Q: The target is a DUF2511 domain-containing protein from Symbiopectobacterium: MDGKTMKKIVITALVPLMSAGAYAAGDKSKTITAKSYGDKWPFTFEKGELICSTGIVVLKNSKDGKVYALNGMANALADSGRKLGKSPILNNKAVTKPDPHVAGYQMSTVDIMMEGRDLCN

The starting minibinder is: SRDDFSDPEEFEELATTAATYMRAHGITSVDDGMVALKGLKREHDLSDLILDKVIKHALEILGN

Structure prediction before any mutation:
Amino acid sequence: MDGKTMKKIVITALVPLMSAGAYAAGDKSKTITAKSYGDKWPFTFEKGELICSTGIVVLKNSKDGKVYALNGMANALADSGRKLGKSPILNNKAVTKPDPHVAGYQMSTVDIMMEGRDLCN
Amino acid sequence: SRDDFSDPEEFEELATTAATYMRAHGITSVDDGMVALKGLKREHDLSDLILDKVIKHALEILGN
Repeated sequence: MDGKTMKKIVITALVPLMSAGAYAAGDKSKTITAKSYGDKWPFTFEKGELICSTGIVVLKNSKDGKVYALNGMANALADSGRKLGKSPILNNKAVTKPDPHVAGYQMSTVDIMMEGRDLCN
Repeated sequence: SRDDFSDPEEFEELATTAATYMRAHGITSVDDGMVALKGLKREHDLSDLILDKVIKHALEILGN
């Protein structure tokens, strides 16, 4: 069953490889964009796949496929050298913007983390 | 009220105070934190914008 591209039999690809590609069965994901979040978007890239896998919340950058931890469970996996599928889980500080209102801090990712956590519910 | 925070040590101290309170009272959301921490907001003359950031950092301190 090597169906990494099942051109027509694939049901509609709104969620095309819903969980068929890189993720285990049962993982939930959705695409999020800087445009839809406006000023609250904290990342330096513009589009990503928000993923919840058994309480592990990450954001995959759509442009380069790098996977960033958003919650404590994801950070714990990253610290122990564990991966989400074949993807290393990276710290998100290098890809978050400085907060324009709090000197020395990055913009919070908590709103996006909570949205991702809700995907598992 | 304050809309900017130039002192990261004071900000961290506020977030740590908020985290201690939120842990003690089982508060796990931003919205519940905004309601529960109105006293901290008044004591330090914080705007809603800054209190929101304090609570979000407190949630990061608490983990998950």

A: All structures and effects discussed here come from computation, not from experiment.

Q: Does K53F in the binder improve or worsen binding?

A: It is predicted to worsen it greatly. Lys53, on the binder's third helix, lies against the target's Asp99, His101 and Val102 and forms a salt bridge with Asp99. Phenylalanine has no charge to pair with that aspartate, which may be why the variant cannot be placed reliably on the target.

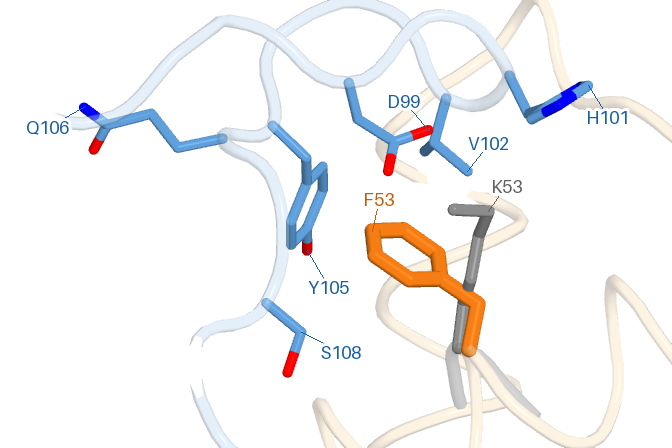
K53F, with the old side chain gray, the new one orange, and target residues including Asp99, His101 and Val102 blue. These views use one predicted model apiece and draw its polar contacts as dashes; the text follows the consensus of the predictions, so the two can differ.

Q: I only have budget for variants that improve binding. Does K53Y qualify?

A: It doesn't; predicted binding falls sharply, and no dependable pose emerges. Tyrosine adds a hydroxyl to the ring, but that apparently cannot replace lysine's flexible, positively charged side chain.

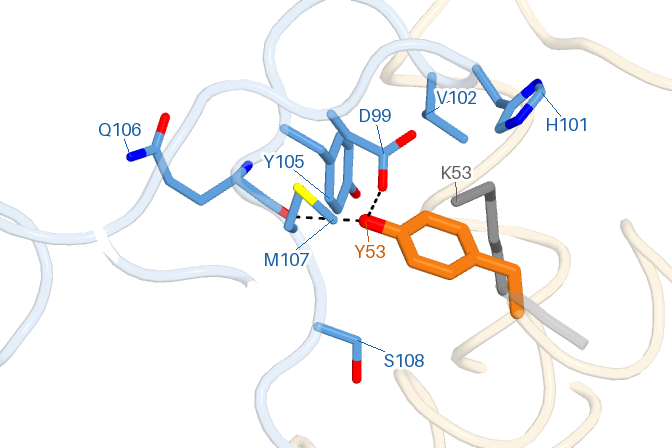
K53Y beside target residues Asp99, His101 and Val102.

Q: How is the thermodynamic favourability of binding affected by E60L?

A: It is predicted to drop steeply. The binder's Glu60 rests on the target's Val110. Leucine might seem a natural partner for valine, yet the bound arrangement becomes uncertain. That contact alone doesn't explain the loss.

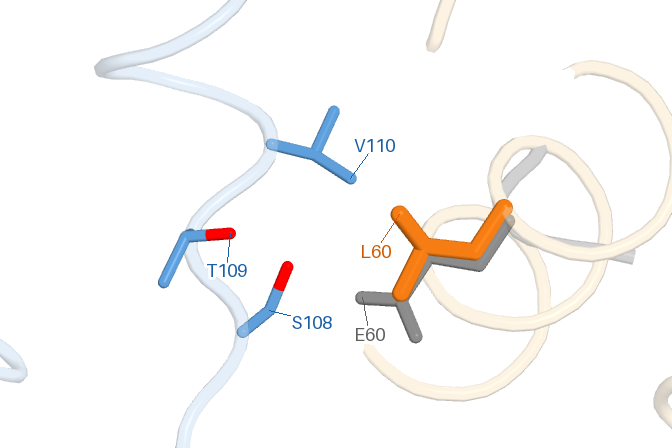
E60L overlaid on the parent's pose, with target residues Ser108, Thr109 and Val110.

Q: What's the binding outcome of K56I?

A: A large predicted reduction. The binder's Lys56 lies along the target's Ser108 and Val110 and forms a salt bridge with Asp111. Isoleucine is shorter and uncharged, so losing that bridge probably contributes to the lack of a convincing complex.

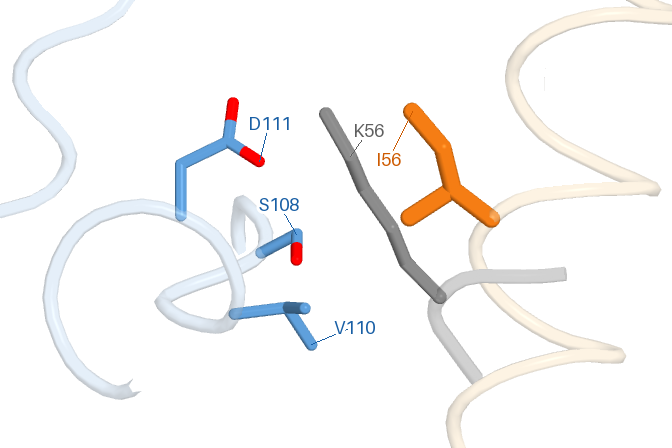
K56I with target residues Ser108, Val110 and Asp111.

Q: Can you tell me whether P8I improves or worsens binding?

A: It worsens modelled binding. Pro8, in the binder's first helix, sits against the target's Tyr105. Isoleucine keeps that contact and also reaches Gly104, so touching more of the target isn't enough. Proline's rigid ring may matter more.

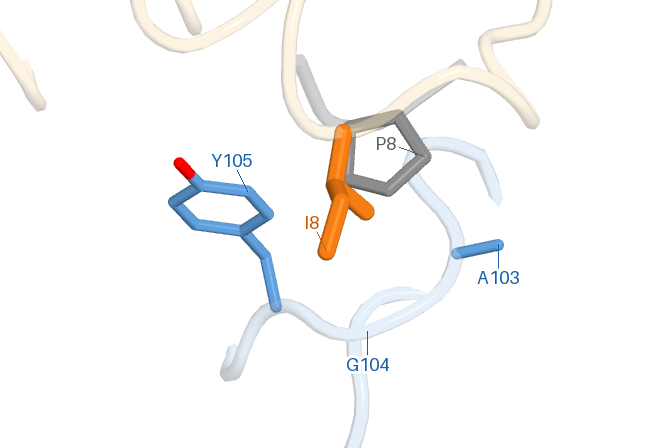
P8I near target residues Ala103, Gly104 and Tyr105.

Q: Does H57Y earn a place in my budget?

A: No; predicted binding goes far down. Like the binder's His57, tyrosine contacts the target's Tyr105, and it adds a hydrogen bond to the backbone of neighbouring Gln106. However, the binder's Glu12 loses its hydrogen bond to Tyr105, suggesting that the larger ring disturbs the fit around that residue.

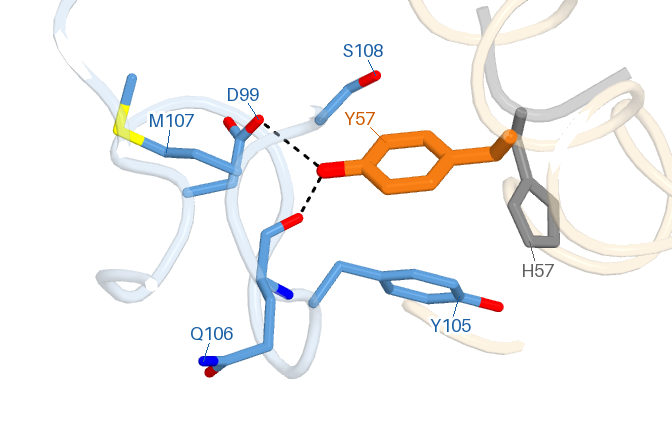
H57Y with target residues including Tyr105 and Gln106.

Q: What does L49I do to the favourability of binding?

A: It goes down in the prediction. Leu49, on the binder's third helix, leans on the target's His101, whereas isoleucine makes no consistent target contact. The two are equal in size, so the position of the branch probably matters.

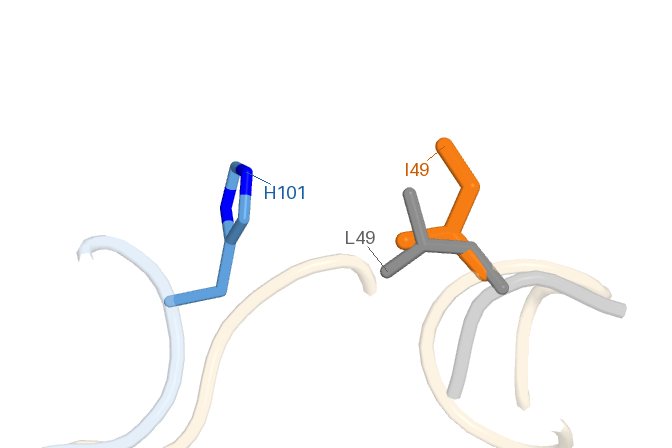
L49I beside the target's His101.

Q: What's the outcome of F5N?

A: A large reduction in expected binding. The binder's Phe5 sits in a loop, hydrogen bonding backbone to backbone with the target's His101 and Ala103 while touching Val102. With asparagine there is no trustworthy pose. A small polar side chain may fail to hold this loop in position.

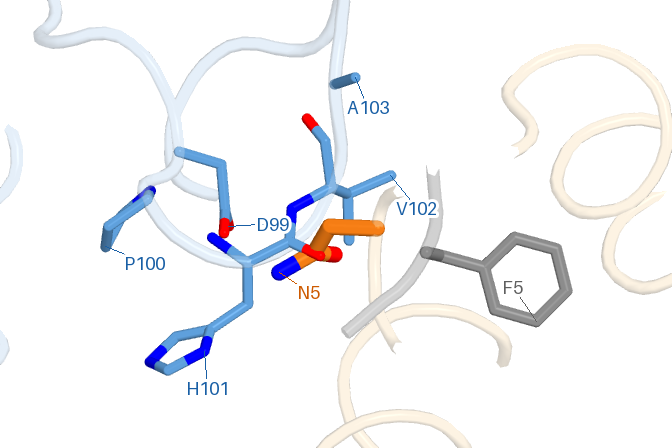
F5N overlaid on the parent's pose, with target residues Asp99 through Ala103.

Q: Does K53A help or hurt binding?

A: It is predicted to hurt badly. Alanine is too short and lacks the charge to bridge to the target's Asp99, and the binder's placement becomes unclear. Small and bulky replacements fare alike here, which points to the missing lysine rather than crowding alone.

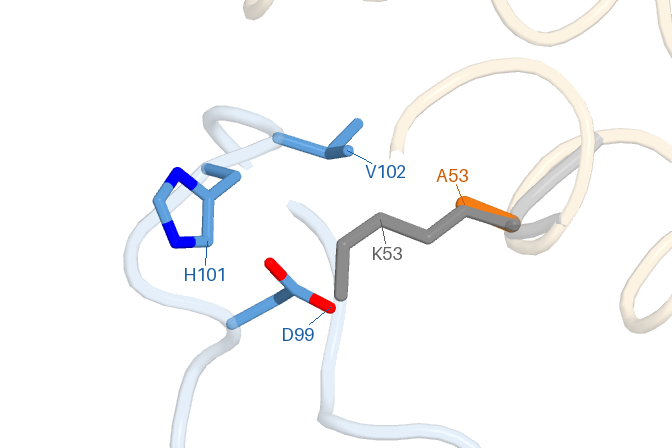
K53A overlaid on the parent's pose, with target residues Asp99, His101 and Val102.

Q: Would L59P qualify for my budget?

A: It wouldn't; computed binding drops heavily. The binder's Leu59 only grazes the target's Val110 and Met114, yet proline leaves no reliable complex. Proline lacks the backbone amide hydrogen that a helix uses, so it probably distorts the third helix, which carries several interface residues.

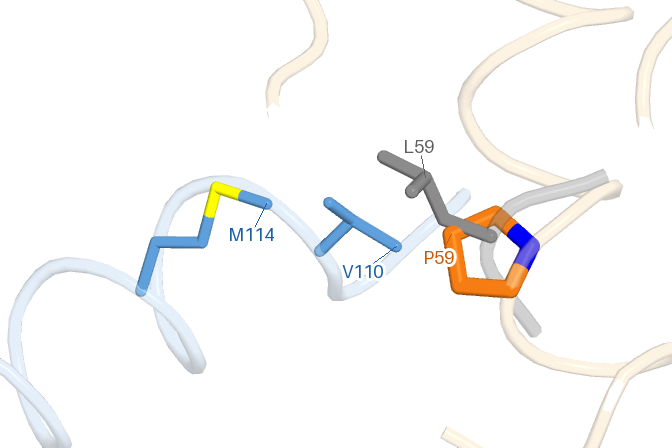
L59P overlaid on the parent's pose, with target residues Val110 and Met114.

Q: How does F5Y affect the favourability of binding?

A: It is essentially unaffected in the prediction, so the change isn't kept. Tyrosine preserves the backbone hydrogen bonds to the target's His101 and Ala103 and the contact with Val102. Its hydroxyl seems tolerated without adding anything.

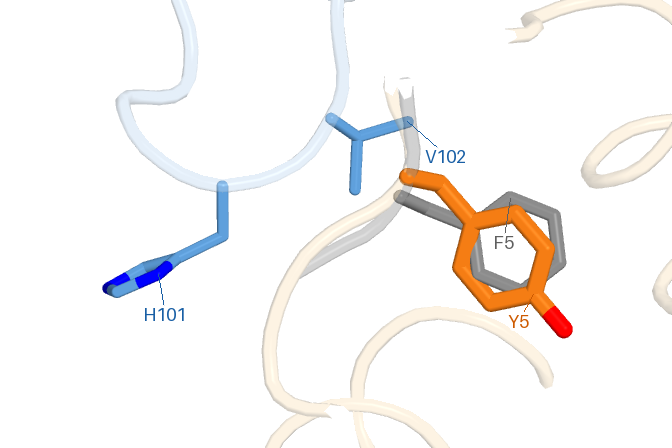
F5Y beside target residues His101 and Val102.

Q: What's the binding outcome of I50Y?

A: A predicted reduction. The binder's Ile50 brushes the target's His101 and Val102, while tyrosine finds no lasting contact. Elsewhere, binder Leu59 settles onto target Val110, but binder Asp3 loses its backbone hydrogen bond to target His101. The bulky ring may shift how the binder sits.

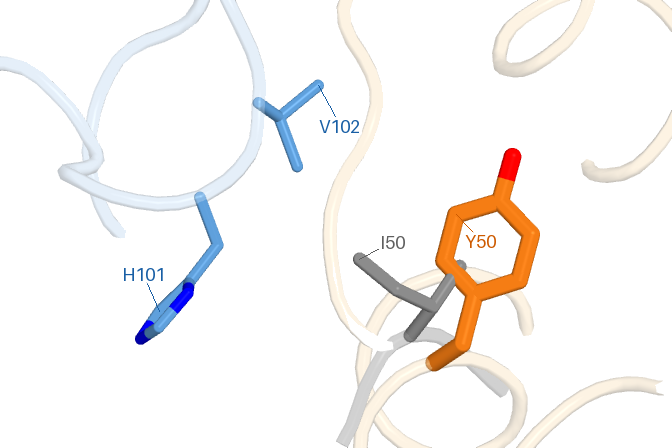
I50Y near target residues His101 and Val102.

Q: Does D4T improve or worsen binding?

A: It improves predicted binding, and this variant replaces the starting design as the parent. Asp4, in the binder's opening loop, hydrogen bonds to the target's His101; threonine nestles against that histidine instead. Its partly nonpolar side chain may suit the ring better than a carboxylate, which is costly to remove from water.

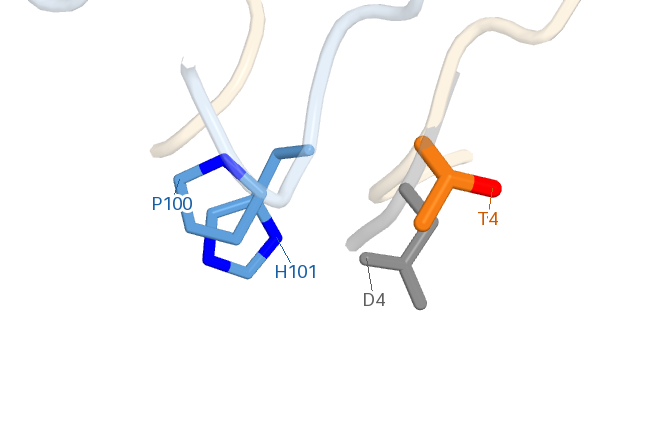
D4T with target residues Pro100 and His101.

Q: On this parent, does P8I qualify for my budget?

A: It doesn't; modelled binding goes down sharply. Here the binder's Pro8 both touches the target's Tyr105 and makes a backbone hydrogen bond to it. Isoleucine keeps the packing but loses the bond, which may explain why it costs more than in the earlier step.

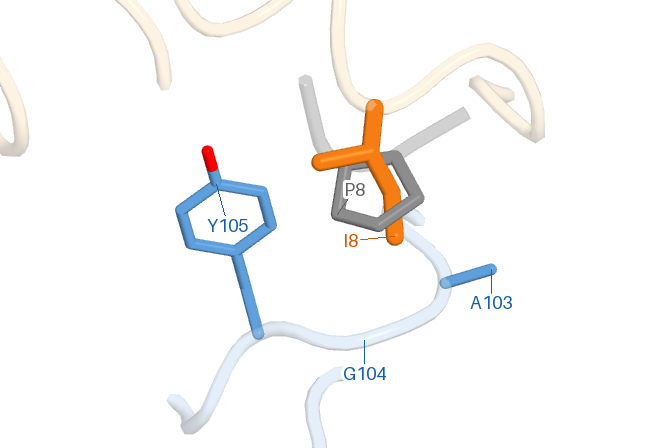
P8I with target residues Ala103, Gly104 and Tyr105.

Q: How is favourability affected by P8V?

A: It is computed to fall a long way. Valine also touches the target's Tyr105 without the backbone hydrogen bond. A smaller branched side chain is no remedy, suggesting that proline's backbone geometry is what counts.

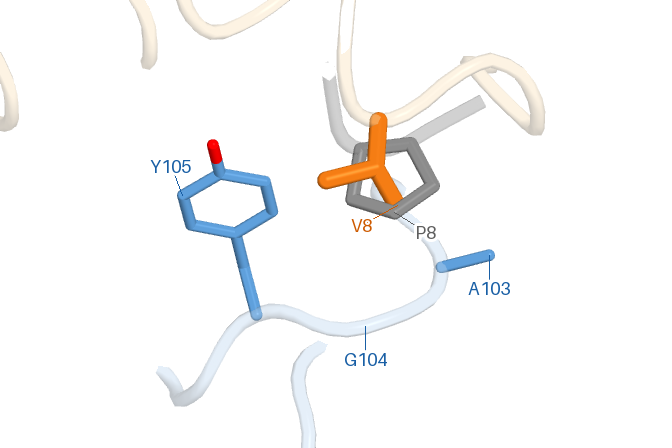
P8V near target residues Ala103, Gly104 and Tyr105.

Q: What comes of F11L?

A: A large reduction in predicted binding. Phe11, on the binder's first helix, contacts both Val102 and Tyr105 of the target. Leucine yields no well-defined complex. Although hydrophobic, it may lack the broad, flat surface needed to span them.

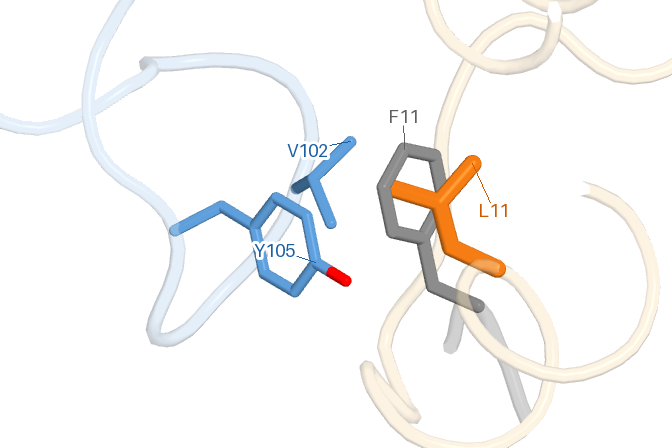
F11L with target residues Val102 and Tyr105.

Q: Can you tell me whether N64F improves or worsens binding?

A: It is predicted to improve it greatly, and it joins D4T in the parent. The binder's terminal Asn64 hydrogen bonds backbone to backbone with the target's Gly72 and rests on Met113. Phenylalanine keeps the bond but not that packing, so the contacts don't account for the gain.

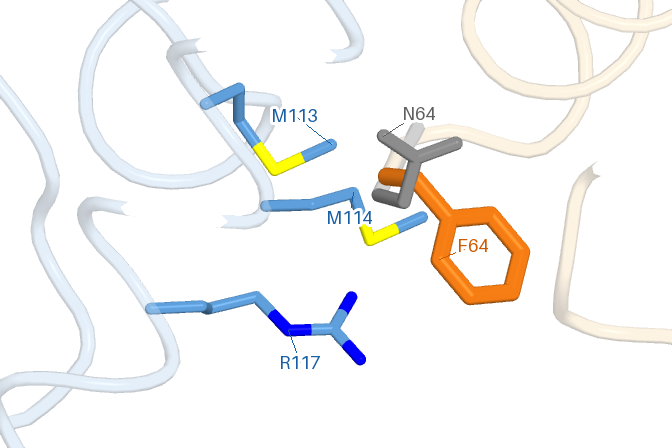
N64F near target residues Met113, Met114 and Arg117.

Q: Is F64K worth a share of my budget?

A: No; expected binding falls steeply. Lysine loses the backbone bond to the target's Gly72 and only skims Asn71, Gly72, Met113 and Arg117. Repulsion from that arginine could be unsettling the end of the binder.

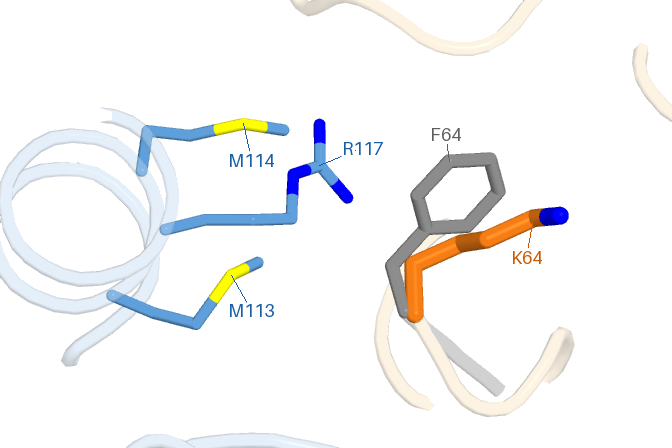
F64K with target residues Met113, Met114 and Arg117.

Q: How is the favourability of binding affected by F5I?

A: It is predicted to go up, and the change is kept. Isoleucine retains the backbone bonds to the target's His101 and Ala103 but gives up the packing against Val102, so no new contact explains the gain. With aromatic rings tolerated here and asparagine disfavoured, a sizeable, mostly nonpolar side chain may support the loop, and isoleucine's branching may steady it further.

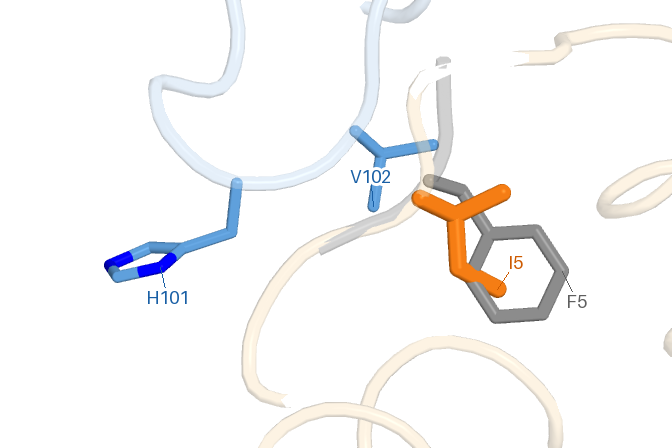
F5I beside target residues His101 and Val102.

Q: Which design ranks best overall?

A: The one carrying D4T, F5I and N64F, which has a confidently modelled interface and is predicted to bind far better than the start: SRDTISDPEEFEELATTAATYMRAHGITSVDDGMVALKGLKREHDLSDLILDKVIKHALEILGF

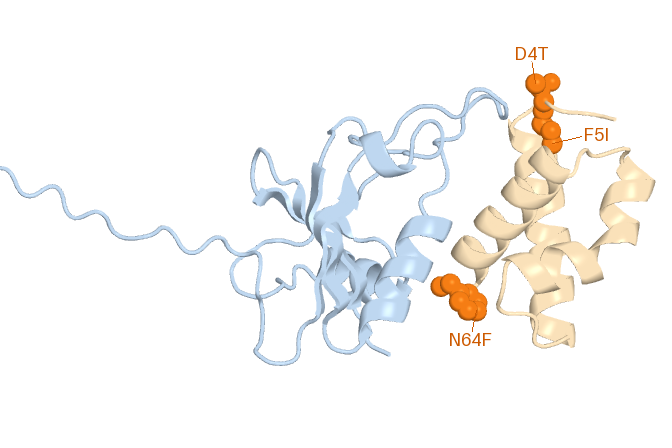
The whole final complex, with the target pale blue, the binder pale orange, and the side chains changed by D4T, F5I and N64F as orange spheres.

Q: What does this target want from a binder?

A: The predictions favour lysines at binder positions 53 and 56, paired with the target's Asp99 and Asp111. They also favour a binder loop whose backbone bonds to the target's His101 and Ala103, with threonine at position 4 and a substantial hydrophobic residue at 5, isoleucine being the best tried.

The target's Tyr105 is best served by the binder's rigid Pro8, aromatic Phe11 and His57, with a hydrogen bond from Glu12. Binder Leu49 is preferred against target His101, and binder Glu60 against target Val110. At position 64, phenylalanine is favoured, with its backbone bonded to the target's Gly72.

The predictions argue against removing either salt bridge, replacing Pro8, shrinking Phe11, or introducing proline at 59, tyrosine at 50 or 57, asparagine at 5 or lysine at 64.